# A helical minibinder against an abortive infection protein-like domain

The target was an abortive infection protein-like C-terminal domain-containing protein from Micrococcales, shown here possibly as a single domain.

Target sequence: MGNRCVGVLEALSAHVYDPAVHCPPGATVPPVDRTDIRIGAYIDQRLPGKSNEELRGLTKKASALSHKMKHSPKADRTTTGITADAVILLANILRRLEDG

Starting binder, 86 residues: NEKEIEESEEVYEEQLKEAKEIVKKSKGSKFQKKIYKKYLKNFEEALSALKKIKDSKDKKDKKESKWYRIDLLIYKELMEKLHENE

Backbone model:
């Protein structure tokens, strides 16, 4: 066993993403580090249709902000705080979707 | 092939101890200290919850333990990022 630093987005992606459910037959399974694609597929699968448009959009924007923080080594204090809240929100939504 | 965050309880306890020392010695603003303490409290609660169920073979508890481990990672990273900005 090697010691591996697994980031939050990789942990979330690994927990919710299942290729059997979220990867169409014949399509290439997204690589493990493409957490944006993997989490996005989960969101689309759990929140389909017009009735979920607002929640799907909110969740995808929370995911986008979370991914932006991963790639931004320095940000101002306000953006860092709001992005931290987005990570917490994303995790909470994904958790609740798993339970429903 | 499944990627999971699994740290020993000893590692989590060390992380908790380090975070408490950072709060104690922090020179950040009142607002920043309040945010750090909130993250620390959530980390501590997740660790307490994990300890209660980590050895359970119940499928519901196994699922919950994975979410508690995700919470531990989230709040550790948030505390680290906040500290870097001090």
């Amino acid at each position: 066993m090697g010691n591996r630093c697994v980031g939050v987005l990789e942990a979330l992606s690994a927990h919710v993403y299942d290729p059997a459910v979220h990867c169409p037959p014949g399509a290439t399974v997204p690589p493990v580090d493409r957490t944006d694609i993997r989490i996005g597929a989960y969101i689309d699968q759990r929140l389909p249709g017009k009735s979920n448009e607002e929640l799907r959009g909110l969740t995808k924007k929370a995911s986008a902000l979370s991914h932006k923080m991963k790639h931004s080594p320095k940000a101002d204090r306000t953006t860092t705080g709001i992005t931290a809240d987005a990570v917490i929100l994303l995790a909470n939504i994904l958790r609740r979707l798993e339970d429903g | 092939n499944e990627k999971e965050i699994e740290e020993s309880e000893e590692v989590y306890e060390e992380q908790l101890k380090e975070a408490k020392e950072i709060v104690k010695k922090s020179k950040g603003s009142k607002f920043q200290k309040k945010i750090y303490k909130k993250y620390l409290k959530n980390f501590e609660e997740a660790l307490s919850a994990l300890k209660k169920i980590k050895d359970s073979k119940d499928k519901k508890d196994k699922k919950e333990s994975k979410w508690y481990r995700i919470d531990l990672l989230i709040y550790k990273e948030l505390m680290e990022k906040l500290h870097e900005n001090e």

The site was largely helical. The binder's third helix lay across a nonpolar strip formed by the target's Val8, Leu12, Ala84 and Ile88, with target His15, Arg95 and Glu98 at one end. Every structure and outcome here was computed, and none was measured. Each trial mutated the parent, meaning the best binder so far, and was compared with it.

## 1. Positions 70, 73 and 75

Valine in place of Ile70, glutamine in place of Leu73 and tryptophan in place of Tyr75 produced much weaker predicted binding. The original side chains had covered the target's Leu12 and His15, Val6 to Val8, and Ile88, respectively. The variant could not be placed reliably, so no single mutation could be blamed.

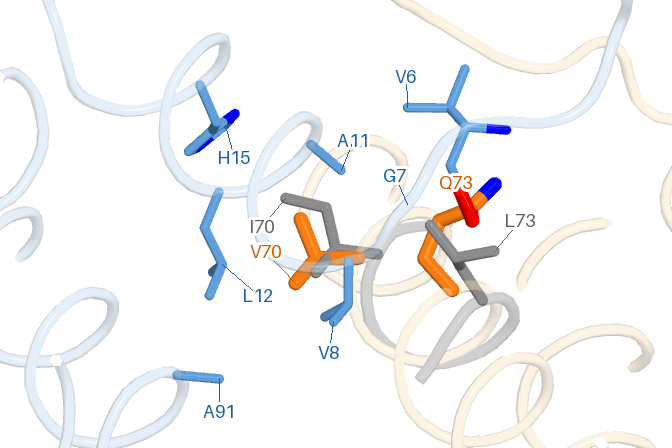
Gln73 and Val70 near target Val8, Leu12 and His15, with old side chains gray, new ones orange and target residues blue. These views use one predicted model apiece and draw its polar contacts as dashes; a bond that most other predictions lack is treated as absent in the text.

## 2. Positions 63, 71 and 78

With glutamate in place of Lys63, glutamine in place of Asp71 and alanine in place of Leu78, the binder was expected to bind far more loosely. Lys63 had rested against target Glu98, Asp71 had paired with target Arg95, and Leu78 had covered target Ala84 and Ile88. No dependable pose emerged, perhaps because charge matching and nonpolar bulk were sacrificed together.

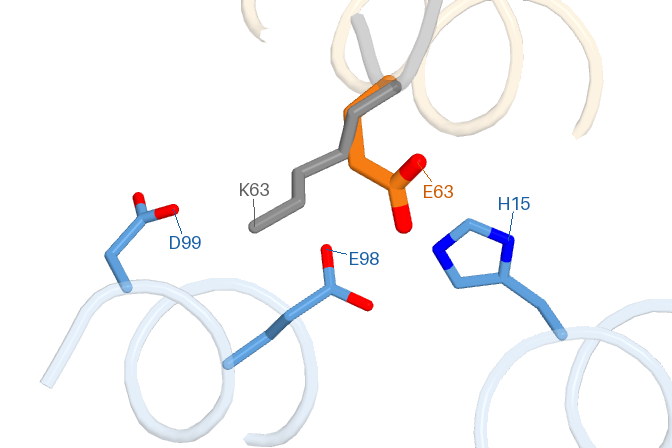
Glutamate in place of Lys63, near target His15, Glu98 and Asp99.

## 3. Position 73

Phenylalanine in place of Leu73 lowered the predicted affinity. The ring kept leucine's contacts with target Gly7 and Val8 but lost Val6. The binder also shifted, drawing its Ile70 off target Leu12, which suggested that the rigid ring fitted poorly against this stretch of helix.

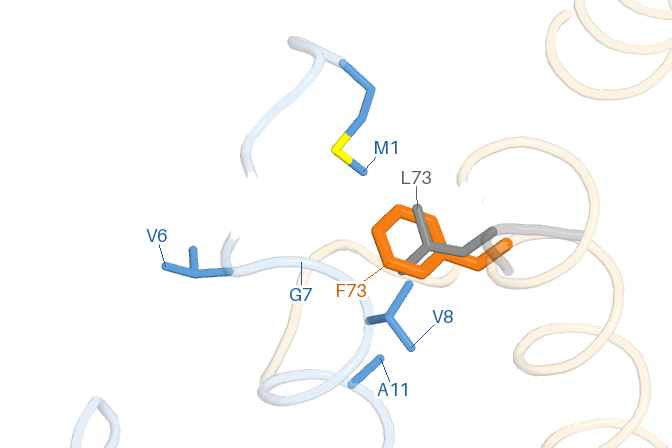
Phenylalanine in place of Leu73, beside target Val6, Gly7 and Val8.

## 4. Positions 67, 71 and 78

Methionine in place of Trp67, leucine in place of Asp71 and arginine in place of Leu78 appeared to leave the modelled binder far worse at binding. Trp67 had nestled among the target's Leu12, His15, Val16, Leu94, Arg95 and Glu98, hydrogen bonding to His15 and Glu98. The variant had no trustworthy pose. Losing that ring, removing the Asp71 salt bridge and putting a charge at nonpolar position 78 were all plausible causes.

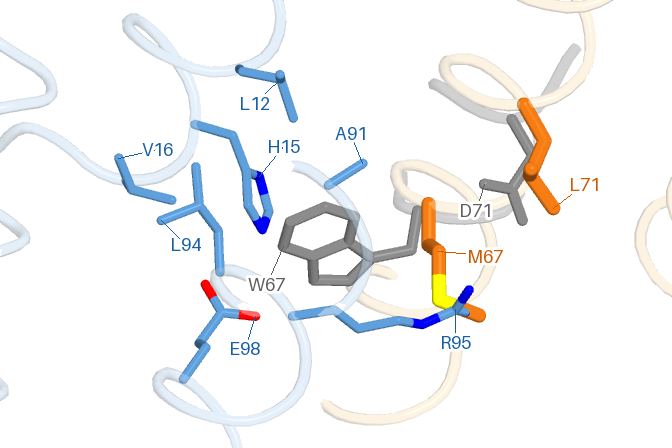
Met67 and Leu71 near target Leu12, His15 and Arg95, with the variant laid onto the parent's pose.

## 5. Positions 32, 71 and 78

Arginine in place of Gln32, asparagine in place of Asp71 and valine in place of Leu78 gave much weaker computed binding. Gln32, on the second helix, had grazed target Arg77, and arginine brought a like charge close to it. Asn71 could not sustain the salt bridge to target Arg95, while Val78 reached target Ala84 but fell short of Ile88. Any of these could have contributed.

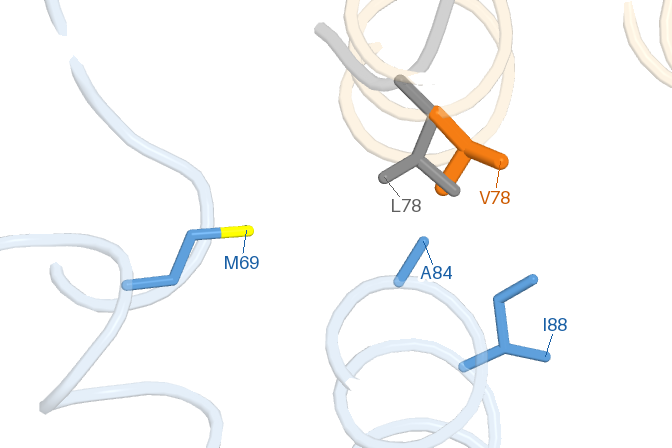
Valine in place of Leu78, with target Met69, Ala84 and Ile88.

## 6. Positions 70, 74 and 77

After tyrosine was put in place of Ile70, valine in place of Ile74 and tryptophan in place of Glu77, predicted binding was far looser. Ile70 had lain against target Leu12 and His15, and the other two against target Val8. The new rings may have crowded the strip, but the pose was too uncertain to tell.

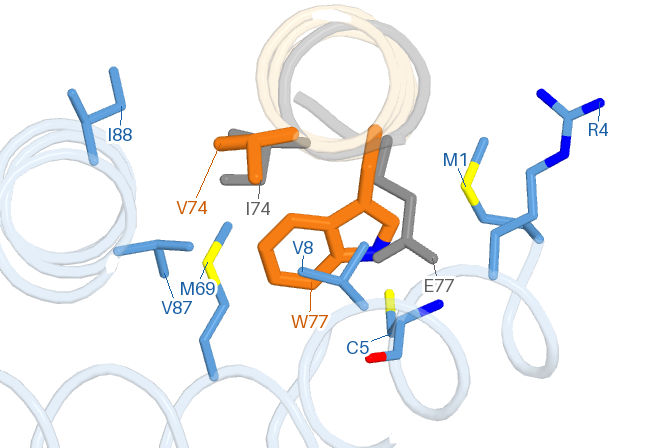
Trp77 and Val74 near target Arg4, Val8 and Val87.

## 7. Position 81

Glutamate in place of Lys81 raised the predicted affinity. Lysine had only brushed target Met69, whereas glutamate lay against target Arg4 and formed a salt bridge with it. The binder's Glu84 also paired with Arg4, so the reversal probably completed an acidic patch facing that positive charge. This variant became the parent.

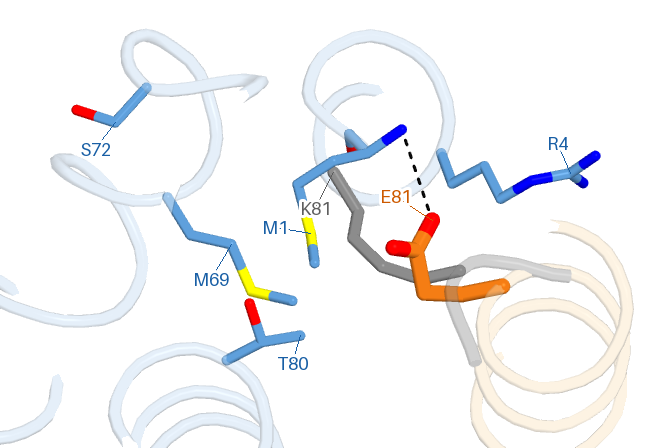
Glutamate in place of Lys81, with target Met1, Arg4 and Met69.

## 8. Position 73

In the model, serine in place of Leu73 left the binder far worse at binding. Leucine had covered target Gly7 and Val8, but the small, polar serine scarcely reached Val8. Taken with the phenylalanine result, this pointed to a need for a medium-sized aliphatic side chain.

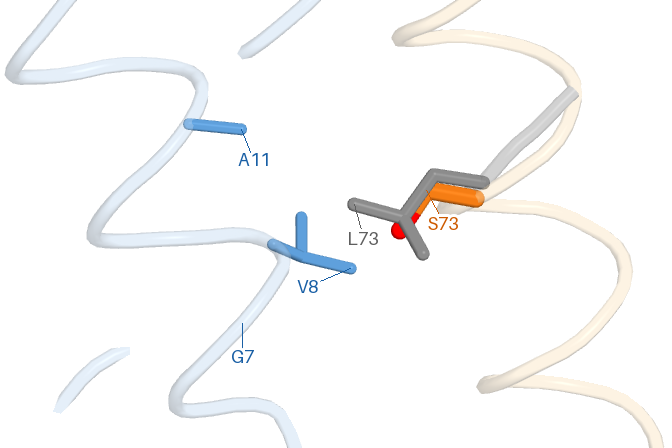
Serine in place of Leu73, near target Gly7, Val8 and Ala11.

## 9. Position 75

Leucine in place of Tyr75 produced much weaker predicted binding. Tyrosine had leaned on target Ile88, while leucine made no lasting contact with the target. The binder's Tyr39 met Ile88 instead without making up the loss, so the reach of the ring at 75 seemed to matter more than nonpolar character alone.

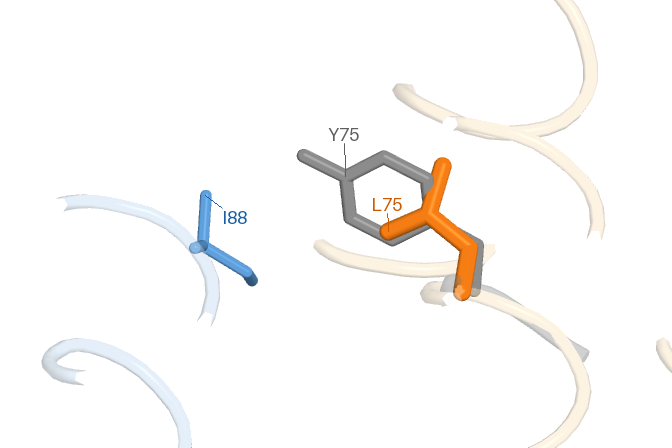
Leucine in place of Tyr75, with target Ile88.

## 10. Positions 63, 77 and 78

With arginine in place of Lys63, threonine in place of Glu77 and phenylalanine in place of Leu78, the binder was expected to bind more tightly. Arg63 lost lysine's salt bridge to target Asp99 and only skimmed His15 and Glu98. Thr77 gave up a salt bridge to target Arg4 but touched both it and Val8.

Where Leu78 had met target Ala84 and Ile88, Phe78 spread across Cys5, Met69, Ala84 and Val87. Broader nonpolar packing may have outweighed the lost ion pairs, although this trial could not divide the credit. All three mutations were carried forward.

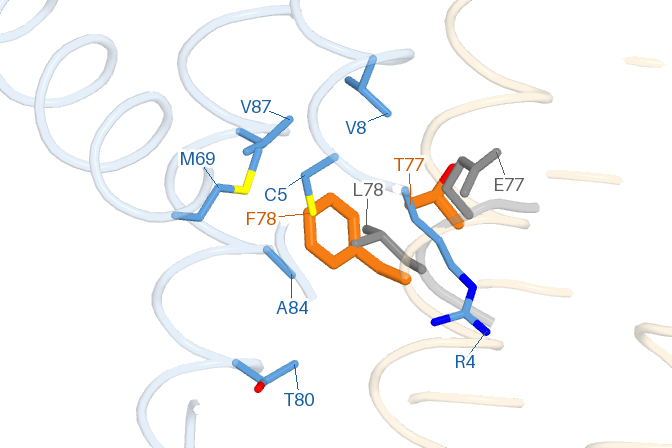
Phe78 and Thr77 among target Arg4, Cys5, Val8, Met69, Ala84 and Val87.

## 11. Position 82

Alanine in place of Leu82 lowered the computed affinity. Leucine had rested on target Thr80, which alanine did not reach. The binder's Asn85 also lost its hold on target Arg77 and Thr80, suggesting that Leu82 helped seat the end of the helix.

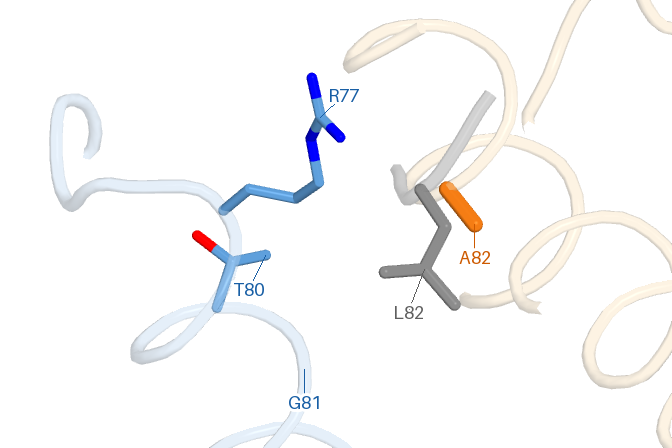
Alanine in place of Leu82, near target Arg77, Thr80 and Gly81.

## 12. Positions 81, 82 and 85

Arginine in place of Glu81, glutamate in place of Leu82 and histidine in place of Asn85 appeared to leave the modelled binder worse at binding. Arg81 found target Cys5, Met69, Thr80 and the Ser72 backbone but forfeited the Arg4 salt bridge. Glu82 hardly touched target Thr80. His85 kept asparagine's contacts and added target Asp76, yet the new contacts evidently did not offset the losses.

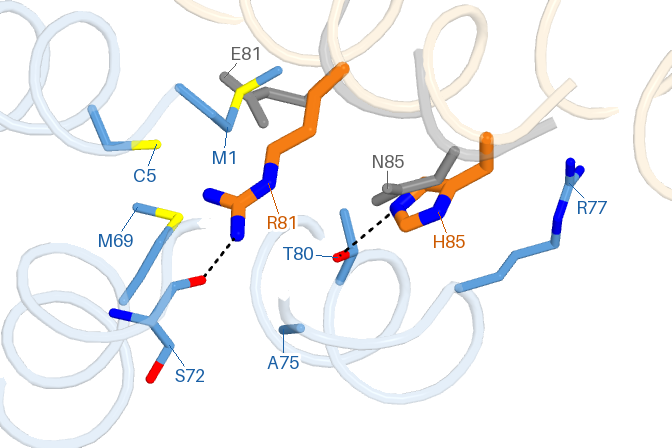
Arg81 and His85 with target Met1, Met69, Ser72, Arg77 and Thr80.

## 13. Position 78

Isoleucine in place of Phe78 gave weaker predicted binding. It touched target Ala84 and Ile88, as leucine once had, and abandoned Cys5, Met69 and Val87. This single mutation supported the inference that the patch suited a broad ring better than a branched aliphatic group.

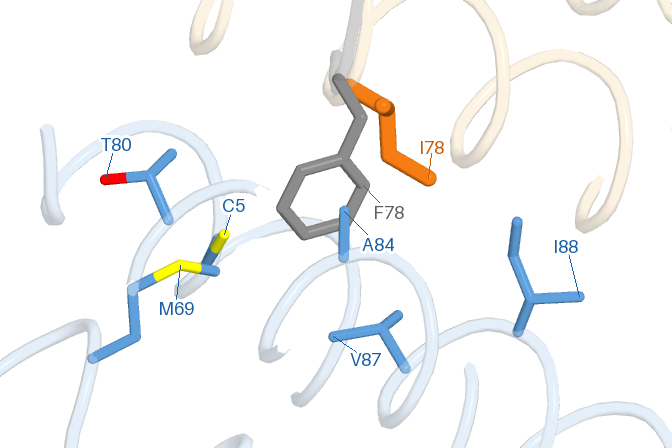
Isoleucine in place of Phe78, with target Cys5, Met69, Ala84, Val87 and Ile88.

## 14. Position 85

After arginine was put in place of Asn85, the binder was predicted to bind more tightly. Arginine preserved the contacts with target Arg77 and Thr80 and added hydrogen bonds to the backbone of Pro73 and Ala75 in a target loop. Its length probably let it reach carbonyl oxygens that asparagine could not. This variant became the parent.

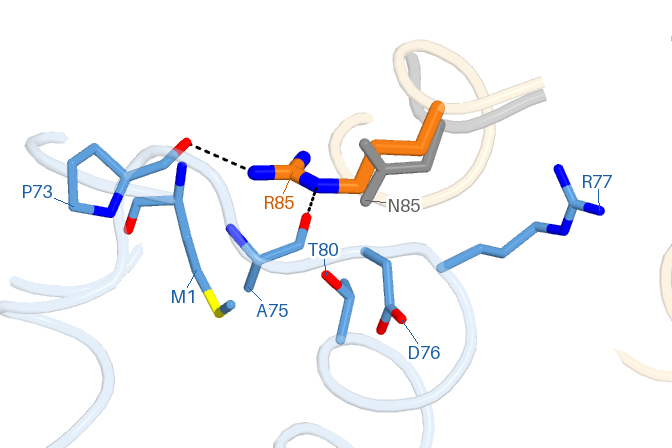
Arginine in place of Asn85, beside target Pro73, Ala75, Arg77 and Thr80.

## 15. Position 2

Asparagine in place of Glu2 kept the predicted affinity essentially unchanged. Neither side chain at this first-helix position made steady contact with the target, and the parent was retained.

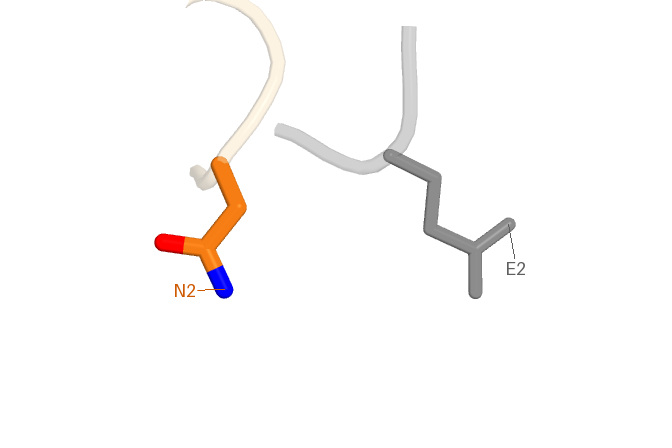
Asparagine in place of Glu2, with the old binder laid onto the new pose and no target residue close enough to draw.

## 16. Positions 5, 71 and 85

Leucine in place of Ile5, tyrosine in place of Asp71 and leucine in place of Arg85 left the modelled binder about as good at binding as before. Position 5 stayed clear of the target. Tyr71 traded the salt bridge for packing against target Ala91 and Arg95 and a hydrogen bond to Asn92. Leu85 lost the hydrogen bonds to the target's loop and Thr80, but touched Met1, Arg77 and Thr80. Gains and losses may have cancelled, and the mutations were not kept.

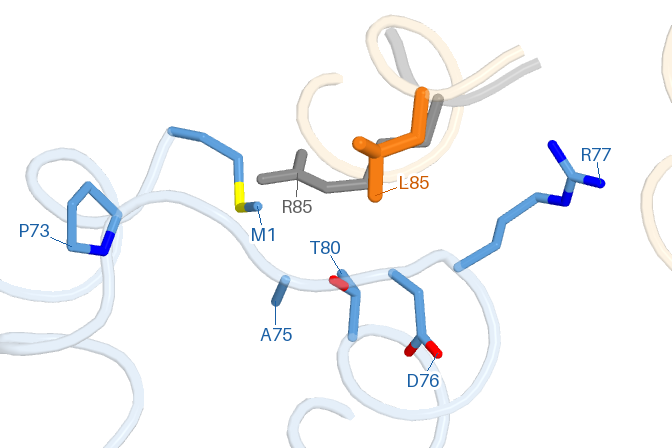
Leucine in place of Arg85, near target Met1, Pro73, Ala75, Arg77 and Thr80.

## 17. Position 81

Phenylalanine in place of Glu81 produced weaker computed binding. The ring touched target Met1 and Cys5 but could replace neither the Arg4 salt bridge nor the hydrogen bond to the Met1 backbone. The binder's Glu80 and Glu84 also let go of Arg4, so Glu81 seemed to organize the acidic patch.

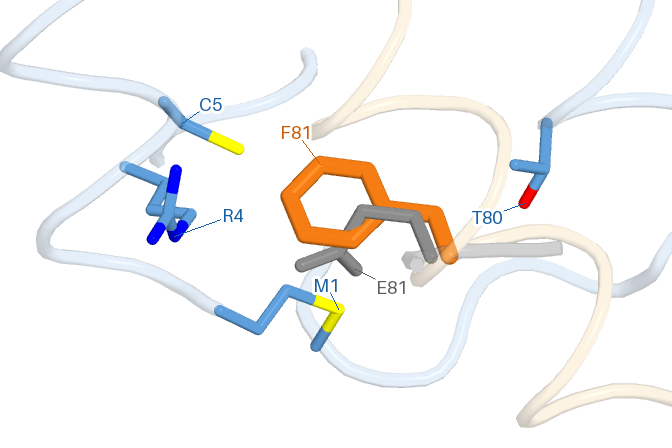
Phenylalanine in place of Glu81, with target Met1, Arg4 and Cys5.

## 18. Position 84

With alanine in place of Glu84, the binder was expected to bind much as before. A salt bridge to target Arg4 disappeared, as did the packing of binder Glu80 against that residue. Glu81 remained, perhaps making the second ion pair dispensable. The parent was retained.

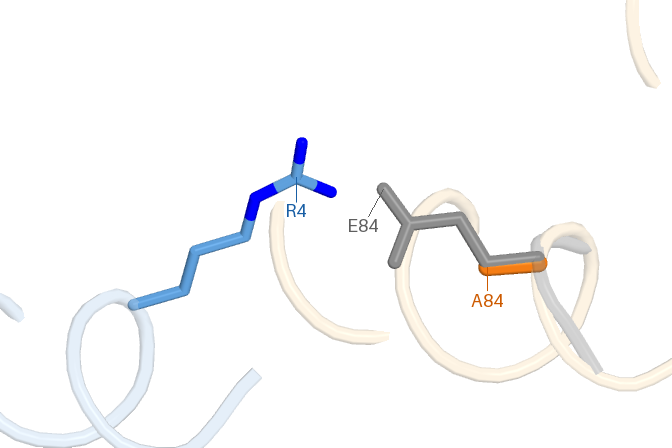
Alanine in place of Glu84, with target Arg4.

## What this target wants from a binder

The best design came from trial 14 and carried Arg63, Thr77, Phe78, Glu81 and Arg85. Its interface was modelled with confidence, and its predicted binding far exceeded that of the starting binder.

Final sequence: NEKEIEESEEVYEEQLKEAKEIVKKSKGSKFQKKIYKKYLKNFEEALSALKKIKDSKDKKDKRESKWYRIDLLIYKTFMEELHERE

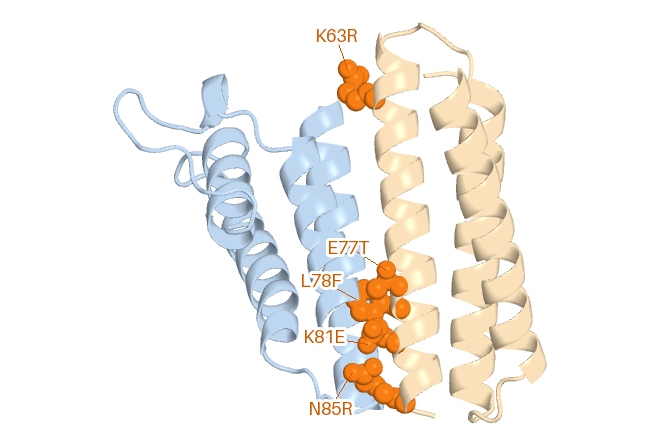
The final complex, with the target pale blue, the binder pale orange and side chains that differ from the start as orange spheres.

The predictions favored a helix with closely fitted nonpolar side chains: leucine at binder position 73 against target Val8, tyrosine at 75 against target Ile88, phenylalanine at 78 over target Cys5, Ala84 and Val87, and leucine at 82 against target Thr80. Trp67, Ile70 and Ile74 continued this face, though they were never tested singly.

Among polar groups, the predictions favored glutamate at binder position 81, facing target Arg4, and arginine at 85, reaching the backbone of target Pro73 and Ala75. Not every salt bridge counted equally: Glu84 was expendable, and Asp71 gave way to tyrosine without net cost in one combination.

The changes to avoid, on this computed evidence, were shrinking the side chains at binder positions 73, 75, 78 or 82, enlarging Leu73 to a ring, and placing a basic or aromatic residue at 81.